Substitutions in a minibinder designed against RsmD

Target, the 16S rRNA (guanine(966)-N(2))-methyltransferase RsmD from Pseudomonadota: MRIVGGALGGRPLVAPKGRETRPTTDRTRESLFNILTHRADLSLEGARILDLFAGSGALGFEAISRGGAFCLFVDIAAGARGAIRENQMALGLAGRTRLHRRSATALGPKPSGMGPPFDLAFLDPPYGEGFVAPALDALRSGQWMATGALVVAEMAQTDETPQVTGYALDDERRFGDTKIVFLIVEEGL

Starting minibinder, 67 residues: DDEFDIFDDEAVRTLRSYADRLGRAGRYEEAIRAAEEMIRYTRSPRYREAAEEVRDRMERRLAEARR

Folding the sequences together gives this model.
Amino acid sequence: MRIVGGALGGRPLVAPKGRETRPTTDRTRESLFNILTHRADLSLEGARILDLFAGSGALGFEAISRGGAFCLFVDIAAGARGAIRENQMALGLAGRTRLHRRSATALGPKPSGMGPPFDLAFLDPPYGEGFVAPALDALRSGQWMATGALVVAEMAQTDETPQVTGYALDDERRFGDTKIVFLIVEEGL
Amino acid sequence: DDEFDIFDDEAVRTLRSYADRLGRAGRYEEAIRAAEEMIRYTRSPRYREAAEEVRDRMERRLAEARR
Repeated sequence: MRIVGGALGGRPLVAPKGRETRPTTDRTRESLFNILTHRADLSLEGARILDLFAGSGALGFEAISRGGAFCLFVDIAAGARGAIRENQMALGLAGRTRLHRRSATALGPKPSGMGPPFDLAFLDPPYGEGFVAPALDALRSGQWMATGALVVAEMAQTDETPQVTGYALDDERRFGDTKIVFLIVEEGL
Repeated sequence: DDEFDIFDDEAVRTLRSYADRLGRAGRYEEAIRAAEEMIRYTRSPRYREAAEEVRDRMERRLAEARR
């Protein structure tokens, strides 16, 4: 697995040990970031990124490589956290990344020391567990995302697109057996 | 009170393991750089001391290898 583009393009990424997570392919990640870099309403340059169910951290590291300012990685699995830490060290990104030991479906309030709300979030949970909607609820209730921020949720092609308070469906794309849903964070309650 | 230190005990264990693996492969400069990042960004005297141990050990091995 490798970072595809940007300043760190070609750099290898270690994957988590075991089978608790499904890694996004290099091809799917390339296609996703082609879409993201061509959006008029998102600038990756300077973006604050939240990578939920991070796994190896591939999505967050890719965003950093393409100009993101900061990424917070969230994964409850020890194997994922170990991989993310090794990738951080190999890439020299300690100053631009952090790891949060929380469940993505039970984040709680954003800590004041975590800085401003996030501009872009990736949700790539294990398929079939129904974690997308609870994670979207946790992001909203904890005030993790800026108004107008983009949330990118990956799910099985057969999964229902979530309808969750506080988010507007912006776009939906199919990539083989996966579906990627683009949601915009609405102004708060 | 180090809730927002970007490192924790798992990170220190990862640094030691990663540096040991790099050292066995002769990749001392990479191990030194990883340790120096922890030294630079941690607010924990304990984590700083642990990372300084790793850096100093790898610097000694690098010097020996260049002899």

The site combined a target helix bearing Arg81, Arg85, Glu86, Met89 and Ala90, the following loop around Ala94, the strand residue Arg98 and a patch around Met114. The binder met it with an N-terminal loop and its first two helices. Every statement about structure or binding here rests on computation, not experiment. Each trial was compared with the parent sequence, the best design up to that point.

Trial 1. The binder received p.Glu3Tyr, p.Ala11Asp and p.Tyr41Phe. Loop residue Glu3 had no stable contact, Ala11 in helix 1 lay against target Arg85, and Tyr41 in helix 2 covered target Ala94 and Gly95. Computed binding went down, and the parent sequence was kept. Tyr3 reached target Arg98 and Met114, Asp11 formed a salt bridge with target Arg85, and Phe41 kept the tyrosine's contacts. Binder Phe4 lost target Pro111, a possible cost, although the contacts did not clearly explain the decline.

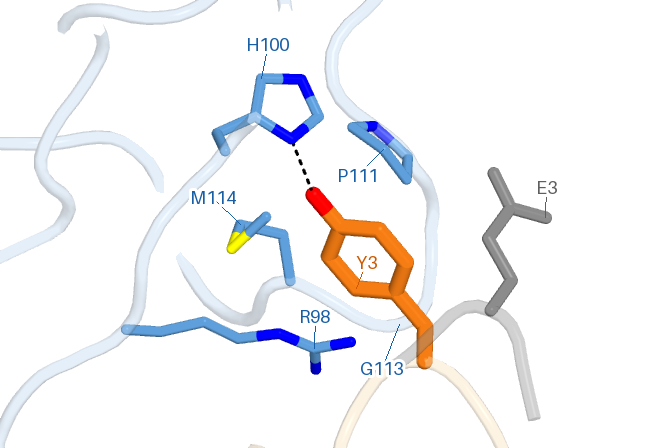
Close-up of p.Glu3Tyr, with the old side chain gray, the new one orange, and target Arg98, His100, Pro111 and Met114 blue. Throughout, dashed lines are the polar contacts of just the one model drawn; the discussion ignores those that don't recur across predictions.

Trial 2. The substitutions were p.Phe4Tyr, p.Asp8Leu and p.Arg21Trp. Phe4 had rested on target Pro111, Gly113 and Met114, while Asp8 in the loop and Arg21 in helix 1 had paired with target Arg85 and Glu86, respectively. The variant was expected to be a much weaker binder. It could not be placed reliably, plausibly because hydrophobic side chains could not replace the salt bridges.

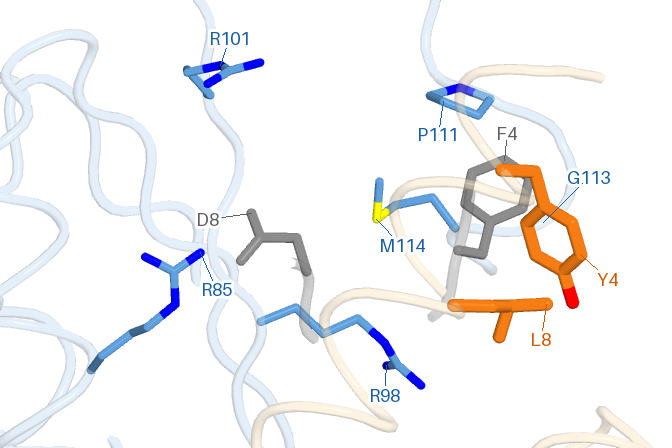
The p.Phe4Tyr and p.Asp8Leu substitutions with target Arg85, Pro111, Gly113 and Met114.

Trial 3. This trial combined p.Ile6Met, p.Ala11Leu and p.Glu37Tyr. Loop residue Ile6 had touched target Ala94 and Arg98, Ala11 had met target Arg85, and Glu37 in helix 2 had hydrogen-bonded to the target's Ala94 backbone. The set was predicted to impair binding severely. No dependable binding mode emerged; added bulk and loss of the carboxylate were both possible causes.

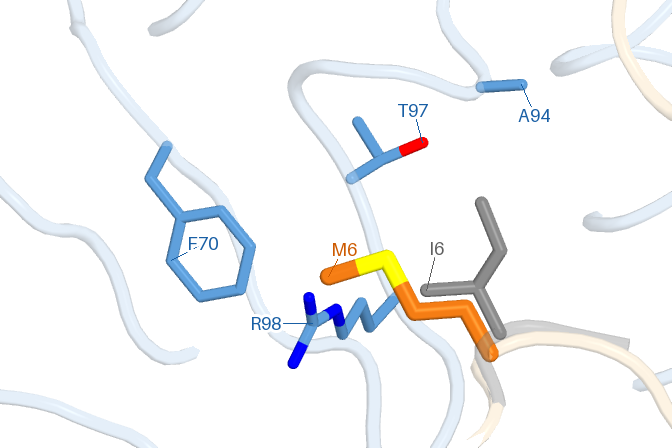
The p.Ile6Met substitution, overlaid on the parent pose, with target Phe70, Ala94, Thr97 and Arg98.

Trial 4. A single substitution, p.Leu15Val, shortened a helix 1 residue that had lain against target Met89. It was computed to be unfavorable, and the binder's position became uncertain. Valine reaches less far than leucine and its β-branching suits helices less well, either of which may have loosened this hydrophobic contact.

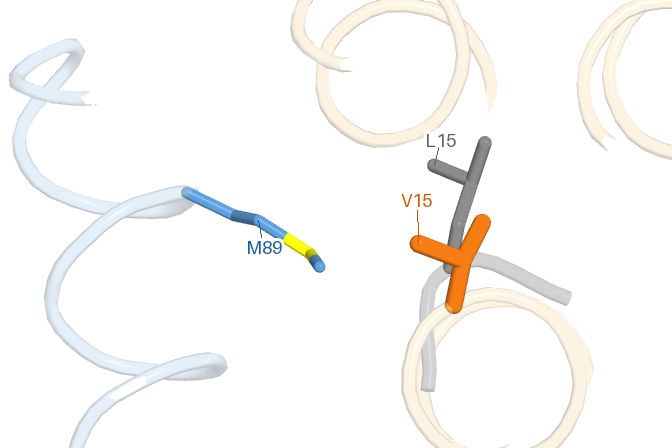
The p.Leu15Val substitution with target Met89.

Trial 5. Here p.Asp8Tyr and p.Leu15Ile accompanied p.Tyr18Phe. Asp8 had paired with target Arg85, Leu15 had touched target Met89, and Tyr18 in helix 1 had spanned target Glu86, Met89 and Ala90. Computed binding went down sharply. Without a trustworthy model of the complex, the lost charge could not be distinguished from altered packing around Met89.

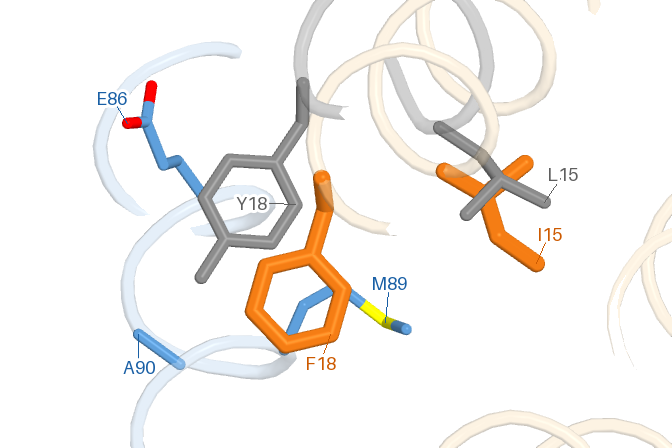
The p.Tyr18Phe and p.Leu15Ile substitutions with target Glu86, Met89 and Ala90.

Trial 6. The variant carried p.Phe4Met, p.Asp8Gln and p.Ala34Phe. Phe4 had occupied the target's Met114 patch, Asp8 had bridged to target Arg85, and Ala34 in helix 2 had only grazed target Met89. The combination was predicted to impair binding. The binder adopted a different pose, with Phe34 against target Gly130, Ala133 and Pro134, and with Met4 and Gln8 making no lasting contact. Removing loop anchors while adding a large aromatic group may have favored this other surface.

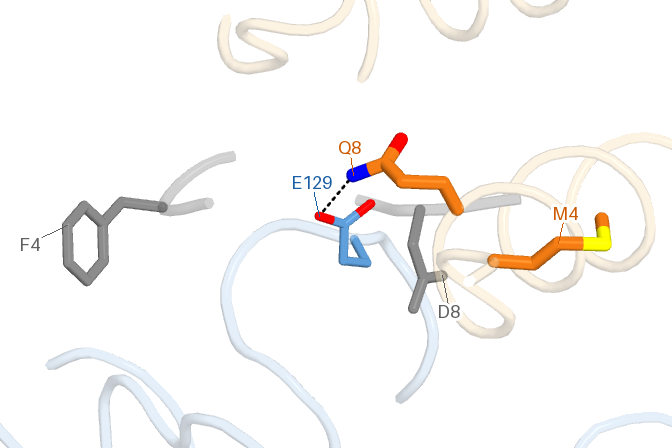
The p.Phe4Met and p.Asp8Gln substitutions with target Glu129, the parent binder overlaid on the new pose.

Trial 7. The substitutions p.Phe4Tyr, p.Ile6Tyr and p.Tyr18Lys replaced residues that had contacted the target around Met114, Arg98 and Met89, respectively. A far weaker binder was expected. Its placement was unresolved, but the larger loop residues may have fitted poorly, and lysine lacked the flat ring that had covered the target helix.

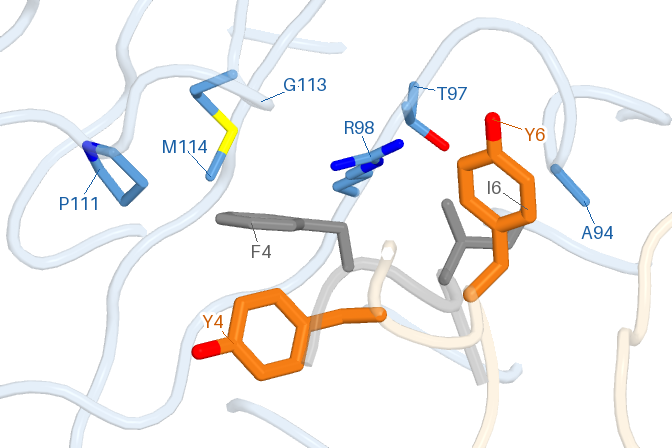
The p.Phe4Tyr and p.Ile6Tyr substitutions with target Ala94, Arg98, Pro111 and Met114.

Trial 8. This trial introduced p.Leu15Ile, p.Arg21Glu and p.Glu37Asp. Leu15 had met target Met89, Arg21 had paired with target Glu86, and Glu37 had reached target Gly92 and Ala94. The set was computed to be unfavorable and gave no reliable pose. Glu21 would probably repel target Glu86, and the shorter Asp37 might miss the Ala94 backbone.

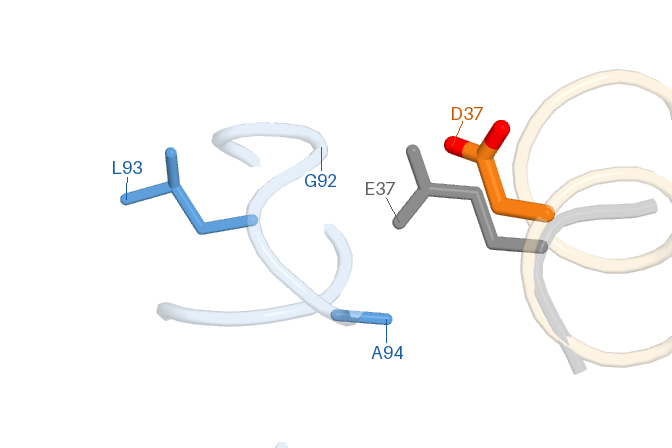
The p.Glu37Asp substitution, overlaid on the parent pose, with target Gly92, Leu93 and Ala94.

Trial 9. With p.Phe4Tyr, p.Ile6Thr and p.Leu15Met, the binder changed where it had touched the target's Met114 patch, Ala94 and Arg98, and Met89. Computed binding fell steeply. New contacts could not be assigned, although making the hydrophobic loop residues more polar may have contributed.

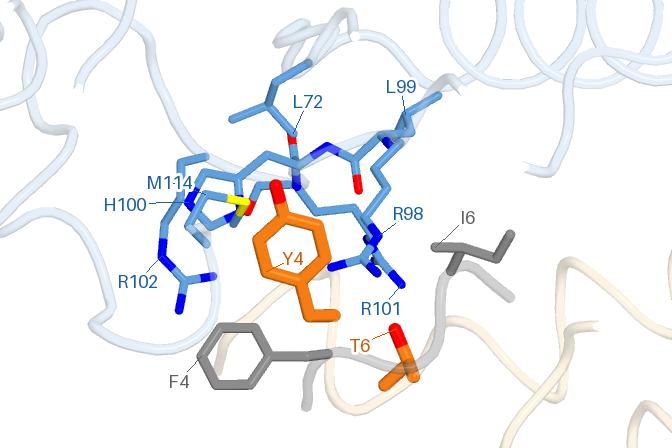
The p.Phe4Tyr and p.Ile6Thr substitutions, overlaid on the parent pose, with target Arg98, His100, Arg101 and Met114.

Trial 10. The binder received p.Phe4Leu, p.Ile6Glu and p.Tyr18Val, at positions that had packed around target Met114, Arg98 and Met89, respectively. These were computed to be strongly unfavorable, and no well-defined complex resulted. The likely cost was lost aromatic and aliphatic surface, which any attraction between Glu6 and target Arg98 did not offset.

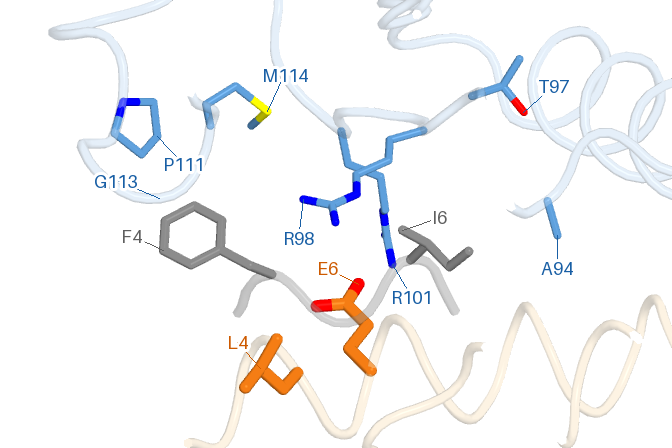
The p.Phe4Leu and p.Ile6Glu substitutions, overlaid on the parent pose, with target Ala94, Arg98, Arg101 and Met114.

Trial 11. On its own, p.Tyr18Val replaced the ring lying across target Glu86, Met89 and Ala90. It was predicted to impair binding. The pose became uncertain, suggesting that a short, β-branched side chain could not cover this stretch of target helix.

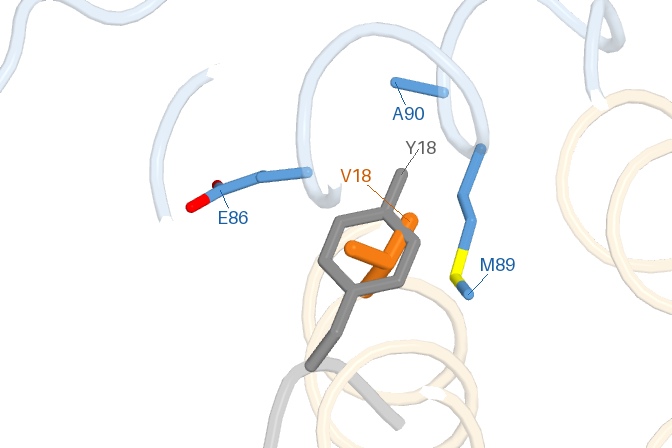
The p.Tyr18Val substitution with target Glu86, Met89 and Ala90.

Trial 12. The substitutions were p.Arg21Met, p.Glu37Pro and p.Tyr41Phe. Arg21 had bridged to target Glu86, while Glu37 and Tyr41 had held the target's Ala94 loop. The variant was expected to be a much weaker binder and could not be positioned with confidence. Proline, which lacks a backbone amide hydrogen, may have distorted helix 2, and methionine could not sustain the salt bridge.

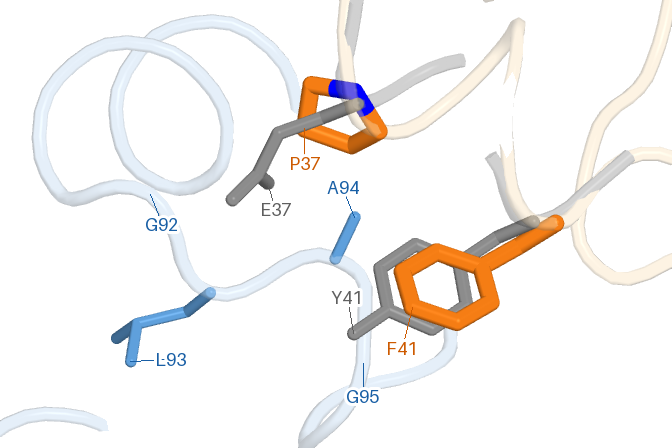
The p.Tyr41Phe and p.Glu37Pro substitutions, overlaid on the parent pose, with target Gly92, Leu93, Ala94 and Gly95.

Trial 13. This trial joined p.Phe4Leu, p.Glu10Gln and p.Ala11Asp. Phe4 had covered the target's Met114 patch, Glu10 in helix 1 had paired with target Arg81, and Ala11 had touched target Arg85. Computed binding went down. No reliable contacts were available, but losing the ring or the Arg81 salt bridge could have been responsible.

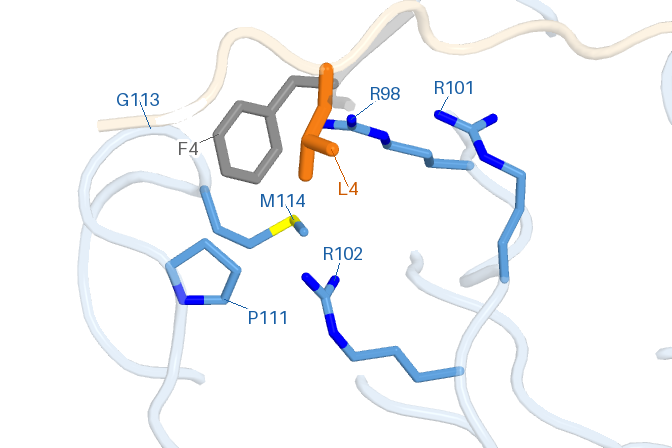
The p.Phe4Leu substitution with target Arg98, Pro111, Gly113 and Met114.

Trial 14. The parent sequence, still the starting design, received p.Glu3Tyr, p.Arg24Ala and p.Tyr41Phe. Neither Glu3 nor Arg24 had a persistent contact, whereas Tyr41 had covered target Ala94 and Gly95. Computed binding went up, and all three substitutions were carried forward. In a shifted pose, Tyr3 brushed target Leu99, Phe41 stayed on the target loop, and binder Met38 gained target Met89 and Ala94. Binder Phe4, Ile6 and Asp8 lost target Pro111, Arg98 and Arg85, respectively. Trial 1 had shared both aromatic substitutions, so the difference lay in removing Arg24, retaining Ala11, or both. Less positive charge may have suited this arginine-rich site.

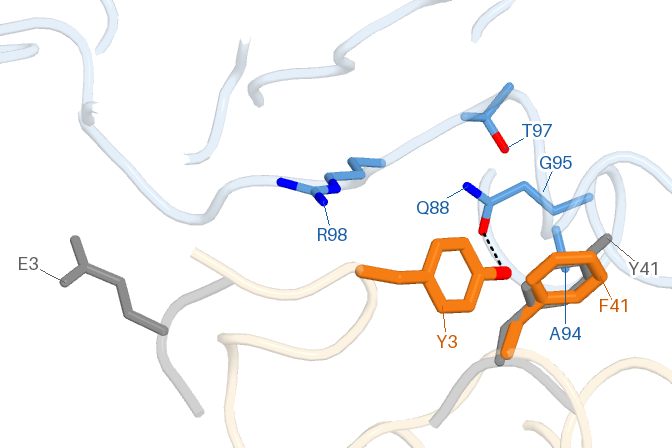
The p.Glu3Tyr and p.Tyr41Phe substitutions with target Gln88, Ala94, Gly95 and Arg98, the parent binder overlaid on the new pose.

Trial 15. The single substitution p.Met38Ala trimmed the helix 2 residue lying against target Met89 and Ala94. It was computed to be favorable and entered the parent sequence. Ala38 made no lasting contact, but binder Glu37 regained its hydrogen bond to the target's Ala94 backbone, while binder Arg21 approached the like-charged target Lys17. The smaller side chain may have let helix 2 settle better against the loop.

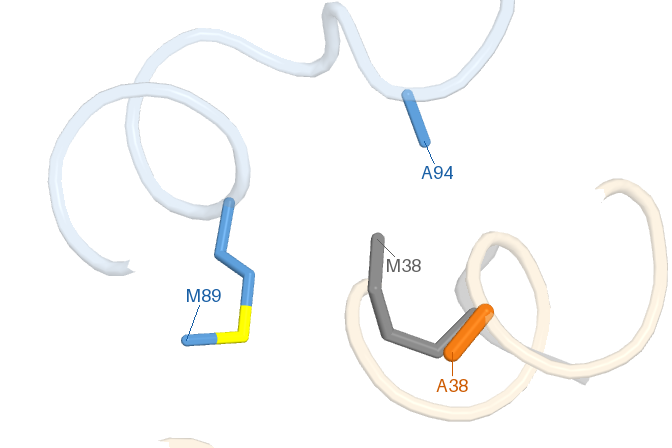
The p.Met38Ala substitution with target Met89 and Ala94.

Trial 16. The variant carried p.Ala11Asp, p.Ala38Met and p.Glu59Leu. Ala11 had touched target Arg85; Ala38 and the helix 3 residue Glu59 had no stable target partner. The set was predicted to impair binding greatly and was not retained. The pose shifted, with Asp11 and binder Asp8 bridging to target Arg85, while Met38 and Leu59 stayed unengaged. Binder Glu37 lost its backbone hydrogen bond and Phe7 moved from target Arg101 to Ala94, but these changes did not readily explain so large a decline.

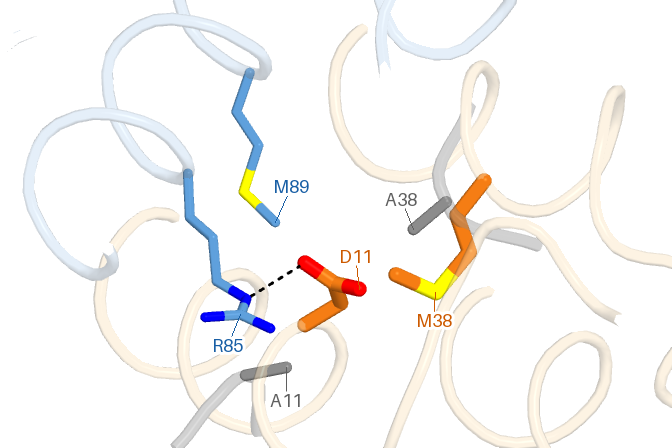
The p.Ala11Asp and p.Ala38Met substitutions with target Arg85 and Met89.

Trial 17. Here p.Ala11Asp and p.Ala38Met came with p.Ile6Asn. In the parent sequence, Ala11 lay against target Arg85, and neither Ile6 nor Ala38 had a persistent contact. The variant was expected to be a stronger binder and was retained. Asp11 formed a salt bridge with target Arg85, which Asn6 grazed, and Met38 met target Met89. Binder Tyr3 gained target Arg98 and Met114, and Phe7 moved from target Arg101 to Arg85. Binder Glu10 lost a bridge to Arg85, and Glu37 its backbone hydrogen bond. Because this variant differed from that of trial 16 only at positions 6 and 59, either Asn6 or the retained Glu59, or both, made the difference, perhaps through a rearranged loop or a better-solvated helix 3.

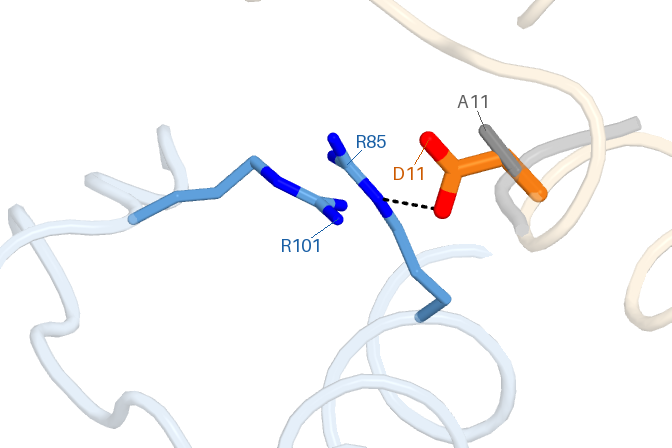
The p.Ala11Asp substitution with target Arg85 and Arg101.

The best design came from trial 17. It had a confidently predicted interface and was expected to be a far stronger binder than the starting design, from which it differed by p.Glu3Tyr, p.Ile6Asn, p.Ala11Asp, p.Arg24Ala and p.Tyr41Phe.

Final sequence: DDYFDNFDDEDVRTLRSYADRLGAAGRYEEAIRAAEEMIRFTRSPRYREAAEEVRDRMERRLAEARR

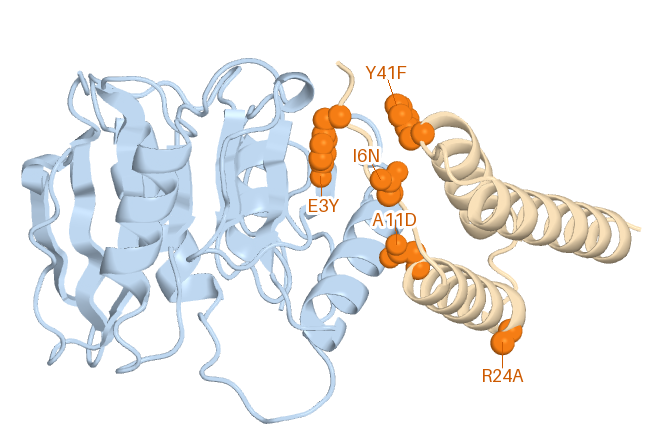
The final complex, with the target pale blue, the binder pale orange and side chains that differ from the start as orange spheres.

The predictions favored a binder that offered acidic side chains to the target's arginines. In the final model, binder Asp5 and Asp11 paired with target Arg85, Asp8 with target Arg101, and Glu10 with target Arg81 and Arg101, while binder Arg21 complemented target Glu86. Packing came from binder Tyr18 and Met38 at target Met89, Glu37 and Phe41 along the target's Ala94 loop, and Phe7 on target Arg85. Binder Tyr3 lay against target Arg98, Gly113 and Met114 and hydrogen-bonded to target His100.

The clearest preferences, each from a single substitution, were for leucine at binder position 15 and tyrosine at 18 over valine. Position 38 accepted alanine or methionine depending on context, and Asp11 appeared in both favorable and unfavorable combinations. Replacing binder Phe4, Asp8, Arg21 or Glu37 always accompanied weaker predicted binding, so the predictions favored leaving them intact, although none was tested alone.